The target is a DUF86 domain-containing protein from Aurantimicrobium, with the sequence: MVRRAYARYVDIQQACLAIERYAAESDIDEGMKFDAIRMRPVENGEAVKGLSKAERDATPEIPWNMISGMRDHLAHRYWDTAQPIVMNAATREIPVLLVAVTNVINTSQQEERDQYQ

The starting binder, an antibody Fv, has the sequence: VH: QITLKESGPTLVKPTQTLTLTCTVSGFNLSVRLMHWIRQPPGKALEWLGVIWPNGGTSYNAAFMSRLTITKDNSKNQVVLTMNNMDPVDTATYYCAQSRFLMPFIDYWGQGTLVTVSS VL: DIQMTQSPSSLSASVGDRVTITCKASQDIDDYLAWYQQKPGKAPKLLIYDASNRFTGVPDRFSGSGYGTDFTFTISSLQPEDIATYFCQQYDDWPLTFGQGTKLEIK

Folding the sequences together gives this model.
């Protein structure tokens, strides 16, 4: 049985891991960090489009409003105001999202293991 | 082997409260979605509601004022309570389960007939 | 609520025939659609999920296709044991909703 929703959660997890990795980089300046990070919240928004409302409601612990809000800032405000918002979220909000999405992935993997018992 | 079994069959009088218990085995109730669905005689299936792994619920708006779904993971039981029954609520009632992240139903109970008559 | 309309409502066919049933959604549901088989007096049984994926143990003669609003379920070579009512169900949004069913008879 194919769980394509699982793949969307993995996409979100990988984008969050990339954000954290680049935000923690000590050898590049803040402008370069932003350039490395900036598409990841857009990728999160695109992954959410690959989930039905019924699928999203099955995982209410995911902060769905934060994902759409961050994407909207980057999609509409990239020119001069998005950087401080995105970099602040990388330190405050992305870690929360990463924990939540990782828990969903782990629950899905545990369900697969229990199926074979 | 996944199994779901509804209690009953049940006869209720109009205005009484229906309580159905679904007893499950072969899967972990704490990681699966559980649904209640009914089929009136000769009519289409109607989805009533769902209880999530974490105990949260969502109900069909047409029934939400009279409907409660609860579960007890340690007893492997999911319970439907429906108040103020009416003859039009006569139907076969099913409990059903969905896998996590897959909200289509992959296993159904055998169903239980609920008859509402004066 | 998303309305699911099936056609035909009943169908009679011979063993070996190709049988086609359609389901139309009142709005775009991508491919969030399942097909079920319900034999008389029995619980429904999942055949197809995500419009085209066969569930475990479902024979190859059962298939599904479609995306958006128009969906097709096909039995490539009808067998005697396929007498049942078949119905679609969408899972794009709550509440889950079902087609009214297609009663399939042999001969």
């Amino acid at each position: 049985m194919v769980r394509r929703a699982y793949a969307r959660y993995v996409d979100i997890q990988q984008a969050c891991l990339a954000i954290e990795r680049y935000a923690a980089e000590s050898d590049i300046d803040e402008g370069m960090k932003f350039d490395a990070i900036r598409m990841r919240p857009v990728e999160n928004g695109e992954a959410v489009k690959g989930l039905s409302k019924a699928e999203r409601d099955a995982t209410p612990e995911i902060p769905w409003n934060m994902i759409s809000g961050m994407r909207d800032h980057l999609a509409h405000r990239y020119w001069d105001t998005a950087q401080p918002i995105v970099m602040n979220a990388a330190t405050r909000e992305i870690p929360v999202l990463l924990v939540a999405v990782t828990n969903v992935i782990n629950t899905s993997q545990q369900e697969e293991r229990d199926q074979y018992q | 082997q996944i199994t779901l079994k509804e209690s009953g069959p049940t006869l209720v009088k109009p205005t009484q409260t229906l309580t159905l218990t679904c007893t499950v085995s072969g899967f972990n109730l704490s990681v699966r979605l559980m649904h209640w669905i009914r089929q009136p005689p000769g009519k289409a299936l109607e989805w009533l509601g769902v209880i999530w792994p974490n105990g949260g619920t969502s109900y069909n708006a047409a029934f939400m004022s009279r409907l409660t779904i609860t579960k007890d993971n340690s007893k492997n039981q999911v319970v439907l309570t429906m108040n103020n029954m009416d003859p039009v609520d006569t139907a076969t009632y099913y409990c059903a389960q969905s896998r996590f992240l897959m909200p289509f139903i992959d296993y159904w109970g055998q169903g239980t007939l609920v008859t509402v008559s004066s | 609520d998303i309305q699911m309309t099936q056609s035909p409502s009943s169908l009679s066919a011979s063993v070996g025939d190709r049988v086609t049933i359609t389901c139309k959604a009142s709005q775009d549901i991508d491919d969030y659609l399942a097909w079920y088989q319900q034999k008389p007096g029995k619980a429904p049984k999942l055949l197809i999920y995500d419009a085209s994926n066969r569930f475990t143990g479902v024979p190859d003669r059962f298939s599904g296709s479609g995306y958006g609003t128009d969906f097709t379920f096909t039995i490539s070579s009808l067998q005697p044991e396929d007498i049942a009512t078949y119905f679609c169900q969408q899972y794009d949004d709550w509440p889950l909703t079902f087609g009214q069913g297609t009663k399939l008879e042999i001969k």

The site is largely helical and brings together the target's N-terminus, the stretch from Lys49 to Pro60, and the stretch from Val104 to Gln115. Binder residues carry H: or L: for the heavy or light chain, target residues have no prefix, and numbering is sequential along each chain. All structures and outcomes here come from computation rather than experiment. Each design is built on and compared with the current lead, initially the starting Fv.

The first design, L:D93S, replaces a CDR-L3 aspartate that rests against Lys53. If this mutation is made, predicted binding stays about level, and the lead is unchanged. The serine only grazes Lys53 and Ala54, but neighboring L:Asp92 gains a salt bridge to Lys53, which may compensate.

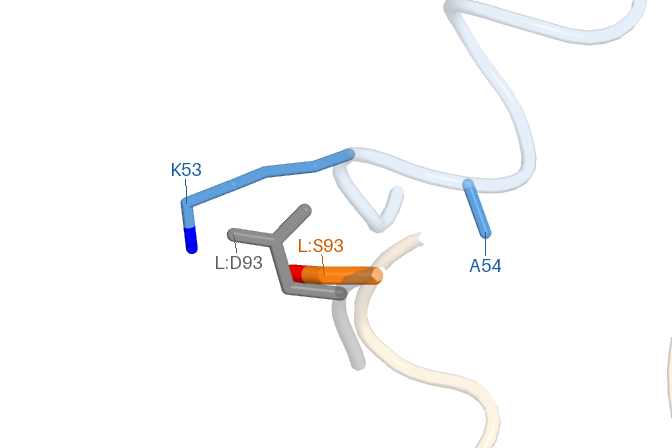
L:D93S beside Lys53 and Ala54, with the old side chain gray, the new one orange and target residues blue. Only one of the repeated predictions is pictured each time, with dashes for its possible hydrogen bonds; the discussion ignores those that don't recur across predictions.

In H:R99N/L:D92S, the CDR-H3 arginine being replaced touches Met1, lies near Arg3, pairs with Glu112 and hydrogen-bonds to Gln115, while L:Asp92 bonds backbone to backbone with Lys53 and Ala54. The pair likely disfavors complex formation and is dropped. No reliable pose emerges, and neither mutation can be blamed alone.

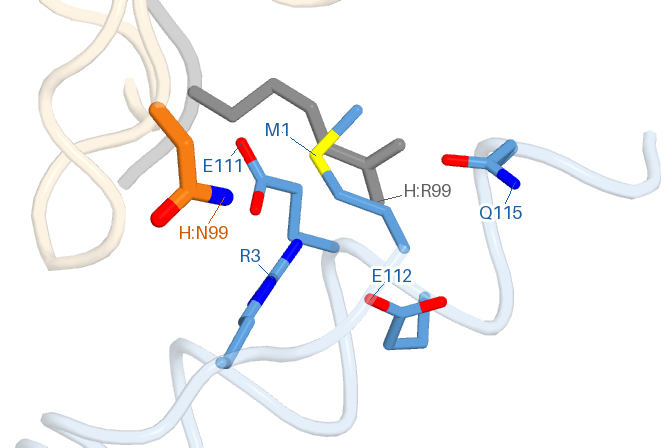
H:R99N, superimposed on the earlier pose, with Met1, Arg3, Glu111, Glu112 and Gln115.

L:D93Y returns to the aspartate against Lys53. With this mutation, predicted binding suffers. The binding geometry is uncertain, but since serine is tolerated here, the ring's bulk is a likelier cause than the missing charge.

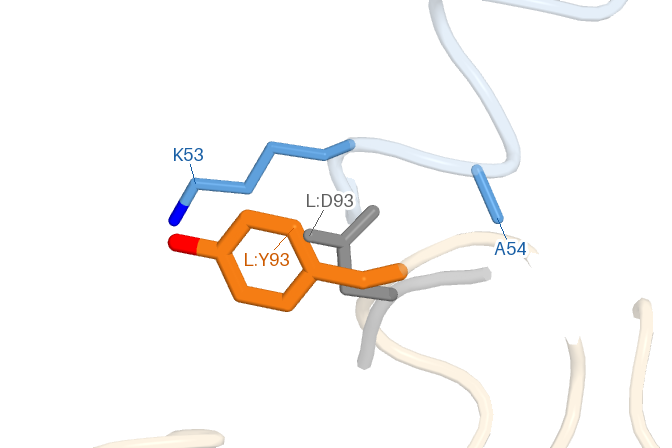
L:D93Y with Lys53 and Ala54.

L:Y49D alters a framework tyrosine that lies against Met1 and hydrogen-bonds to the Val2 backbone. If it is introduced, modelled binding goes down. The complex cannot be placed with confidence, though a short, charged side chain is plausibly a poor neighbor for methionine.

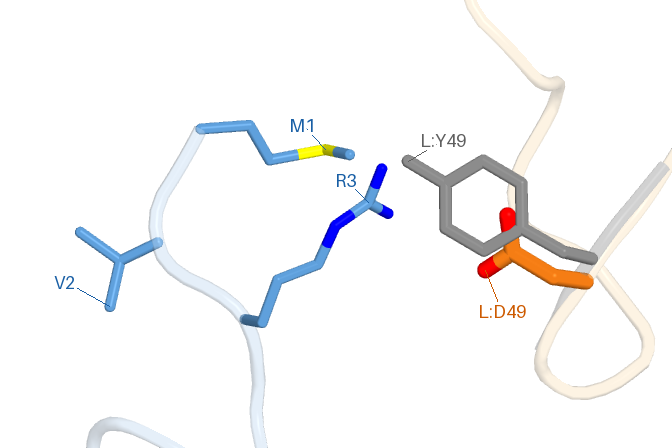
L:Y49D with Met1, Val2 and Arg3.

H:R32N/L:Y32W changes a CDR-H1 arginine salt-bridged to Glu111 and a CDR-L1 tyrosine that contacts Arg4 and Ser52 and bonds to the Gly50 and Ser52 backbones. Together they likely disfavor complex formation. Lost polar contacts on either chain could be responsible, but there is no dependable pose to examine.

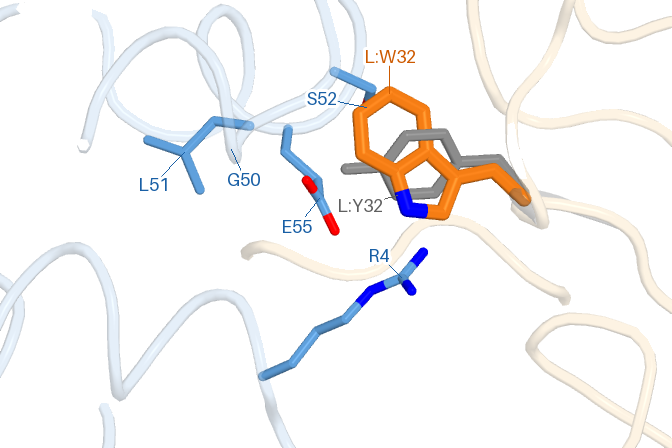
L:Y32W, superimposed on the earlier pose, with Arg4, Gly50, Leu51, Ser52 and Glu55.

L:W94Y exchanges the CDR-L3 tryptophan lying over Ala54 and Asp57. Here predicted binding improves greatly, and this design becomes the current lead. Tyrosine touches the same residues, so the contacts do not explain the gain; the smaller ring may simply fit this helical surface better.

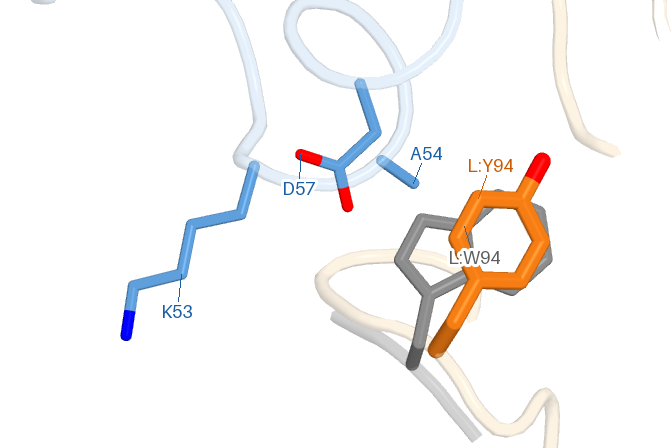
L:W94Y with Lys53, Ala54 and Asp57.

L:Y94R replaces that tyrosine on Ala54 and Asp57. If arginine takes its place, computed binding falls sharply, so tyrosine stays. No credible pose results, despite the prospect of pairing with Asp57, which suggests that a compact ring matters more here than complementary charge.

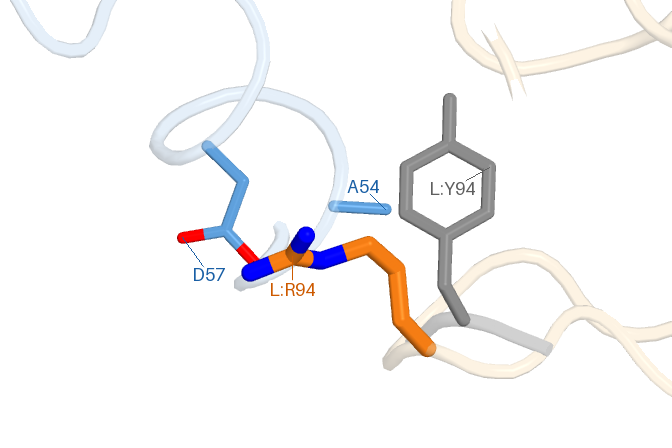
L:Y94R with Ala54 and Asp57.

H:R32W substitutes the arginine that both packs and pairs with Glu111. It likely disfavors complex formation and is not retained. Tryptophan still touches Glu111 and bonds to Asp114, but the salt bridge disappears. Amid other gains and losses, H:Phe100 leaves Ser108 and H:Pro103 leaves Glu55. The new contacts apparently cannot replace a positive charge beside this acidic helix.

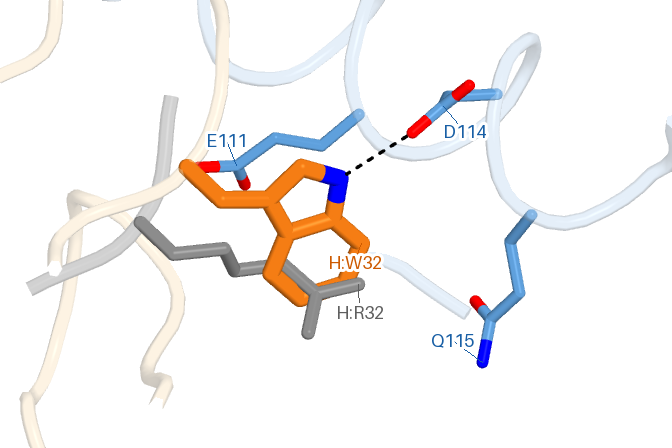
H:R32W with Glu111, Asp114 and Gln115.

L:D31T changes a CDR-L1 aspartate salt-bridged to Arg4. In this case predicted binding improves, and the design becomes the current lead. Threonine makes no persistent target contact. However, L:Tyr32 trades its hydrogen bonds to the Gly50 and Ser52 backbones for packing against Arg4 and Leu51, and L:Tyr49 settles against Val2. The benefit may therefore be indirect.

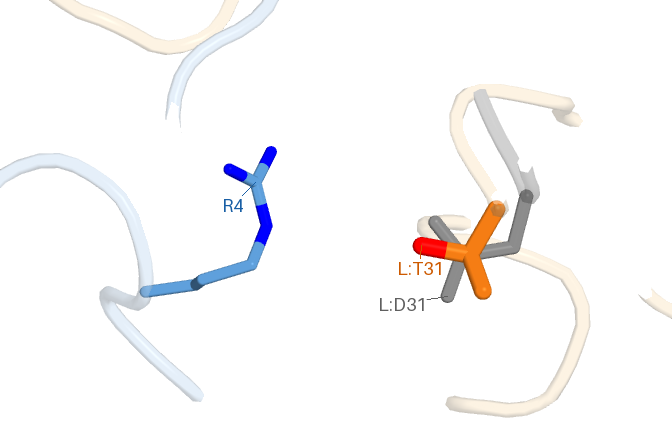
L:D31T with Arg4.

H:L101I alters the CDR-H3 leucine nestled among Tyr6, Tyr9 and Val104. If it is made in this lead, modelled binding drops steeply, and leucine is kept. Isoleucine retains both tyrosines but touches Ala5 instead of Val104, while H:Met102 loses Met1. Branching nearer the backbone may disturb how this version of the loop sits.

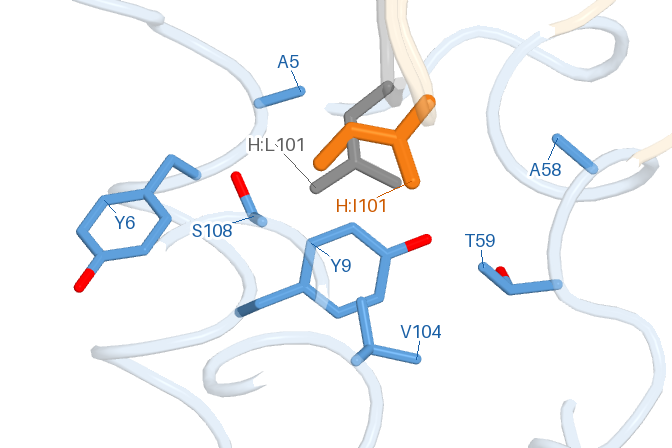
H:L101I with surrounding residues including Ala5, Tyr6, Tyr9 and Val104.

H:V31I/H:M102E changes a CDR-H1 valine against Glu111 and a CDR-H3 methionine against Met1 and Arg3. The pair likely favors complex formation and is carried into the current lead. H:Ile31 reaches Thr107 as well as Glu111, and H:Glu102 forms a salt bridge with Arg3. Elsewhere, H:Leu101 gains Ser108 and L:Phe55 loses Met1. Added packing and charge pairing are both plausible causes, and their shares cannot be separated.

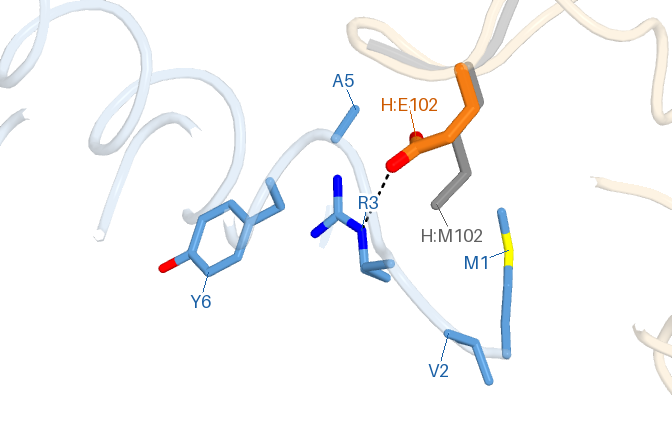
H:M102E with Met1, Val2, Arg3, Ala5 and Tyr6.

H:R99D reverses the charge of an arginine that now pairs with Glu111 and Glu112 and bonds to Gln115, while still lying near Arg3. With this reversal, predicted binding suffers severely. The pose is unresolved, but repulsion from the glutamates probably outweighs any attraction to Arg3.

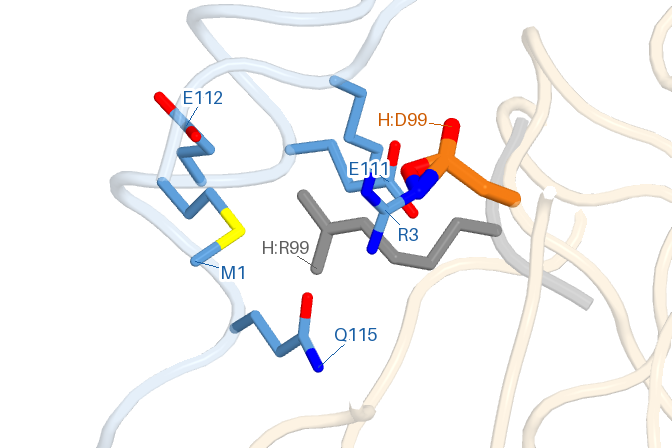
H:R99D with Met1, Arg3, Glu111, Glu112 and Gln115.

L:Y91L replaces a CDR-L3 tyrosine whose backbone hydrogen-bonds to Ser52. If leucine is placed here, expected binding goes down markedly. That bond survives, yet L:Tyr32 loses its bond to the Leu51 backbone and H:Leu101 parts from Ser108. The ring may support the neighboring loops.

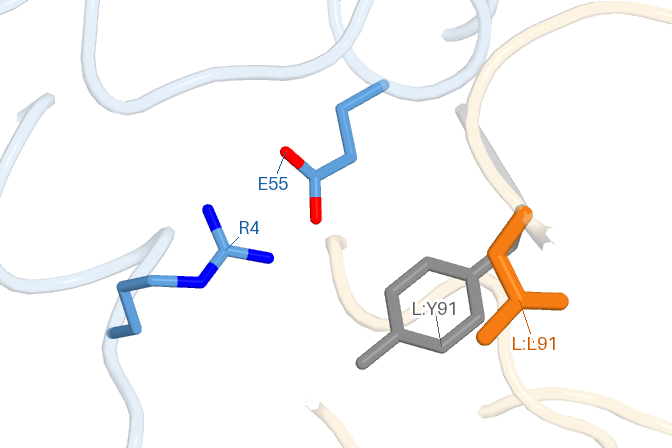
L:Y91L with Arg4 and Glu55.

L:Y49F removes the hydroxyl from the framework tyrosine, which by now only brushes Met1. It likely leaves complex formation about unchanged, and the lead stands. Phenylalanine makes only marginal contact with Arg3, so the hydroxyl seems dispensable in this background.

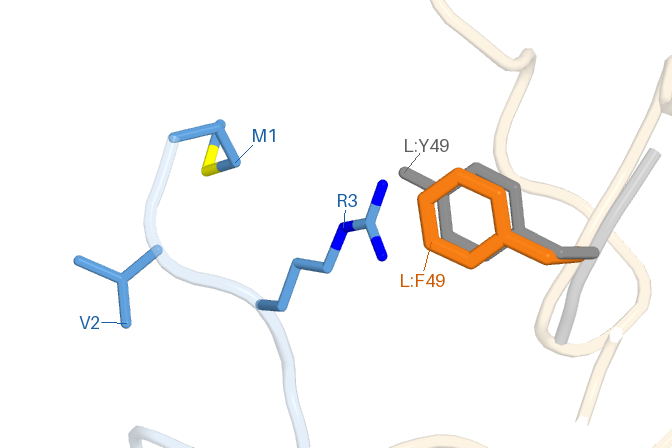
L:Y49F with Met1, Val2 and Arg3.

H:L101I recurs in the lead carrying H:Ile31 and H:Glu102, where the leucine touches Ala5, Tyr6, Tyr9 and Ser108. Here predicted binding is essentially unaffected, and leucine remains. Isoleucine keeps Ala5 and both tyrosines. The Val104 and Met1 contacts that it disrupted earlier are already absent, which may explain the different result.

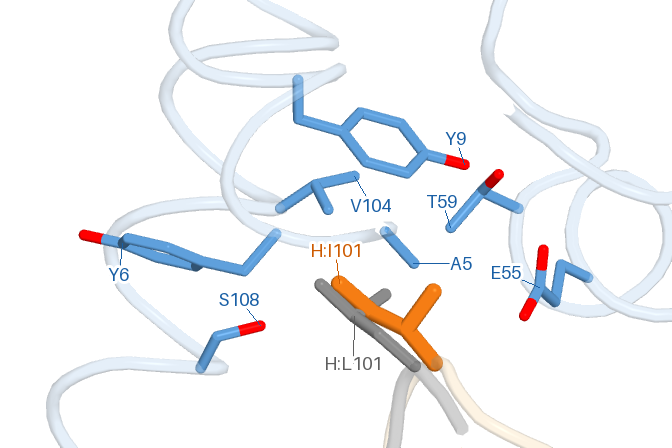
H:L101I with surrounding residues including Ala5, Tyr6, Tyr9 and Ser108.

H:N54L/L:D93F changes a CDR-H2 asparagine that skims Pro60 and the CDR-L3 aspartate, now salt-bridged to Lys53 and close to Asp57. The combination likely disfavors complex formation strongly. It yields no trustworthy pose. The result echoes that of tyrosine at L:93, although H:N54L may also contribute.

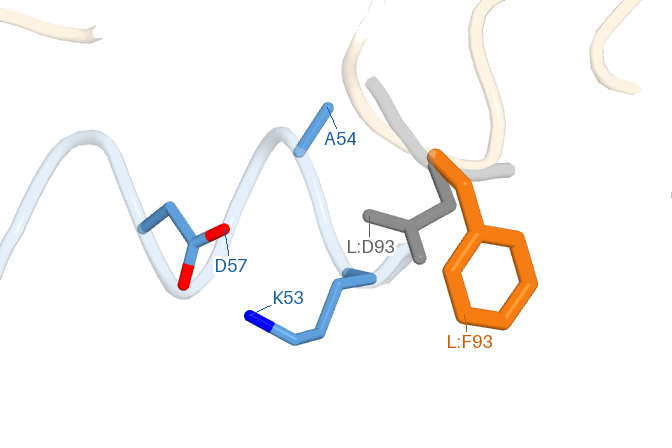
L:D93F with Lys53, Ala54 and Asp57.

The best design overall is H:V31I/H:M102E/L:D31T/L:W94Y, which has a confidently modelled interface and is predicted to bind far better than the start. Its sequence is: VH: QITLKESGPTLVKPTQTLTLTCTVSGFNLSIRLMHWIRQPPGKALEWLGVIWPNGGTSYNAAFMSRLTITKDNSKNQVVLTMNNMDPVDTATYYCAQSRFLEPFIDYWGQGTLVTVSS VL: DIQMTQSPSSLSASVGDRVTITCKASQDIDTYLAWYQQKPGKAPKLLIYDASNRFTGVPDRFSGSGYGTDFTFTISSLQPEDIATYFCQQYDDYPLTFGQGTKLEIK

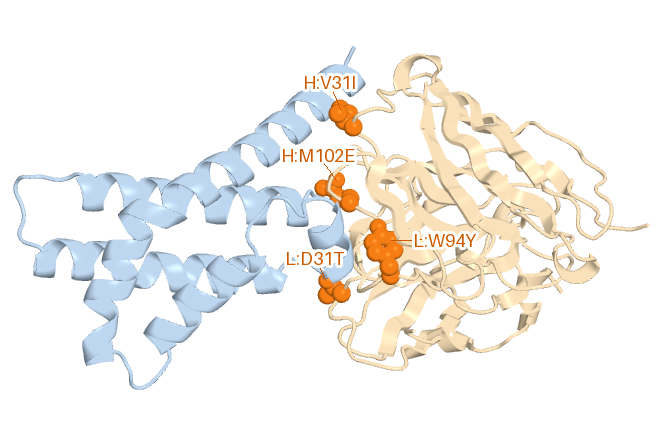
The final complex, with the target pale blue, the binder pale orange and side chains that differ from the start as orange spheres.

The predictions favor a binder that matches each part of this site in charge and shape. Arginines at H:32 and H:99 face the acidic helix bearing Glu111 and Glu112, while H:Glu102 and L:Asp50 meet Arg3 and Arg4. Hydrophobic H:Phe100 and H:Leu101 cover the surface around Tyr6, Tyr9, Val104 and Ser108, with H:Ile31 alongside on Thr107, although H:Ile31 and H:Glu102 are supported only as a pair. On the light chain, the models prefer tyrosine at L:94 against Ala54, tyrosine at L:91, and threonine over aspartate at L:31, with L:Tyr32 lying along Leu51 and Ser52. They argue against an acid at H:99 or L:49, tryptophan at H:32, tryptophan or arginine at L:94, and an aromatic ring at L:93. Isoleucine at H:101 offers no predicted gain and, depending on the surrounding sequence, can be very costly.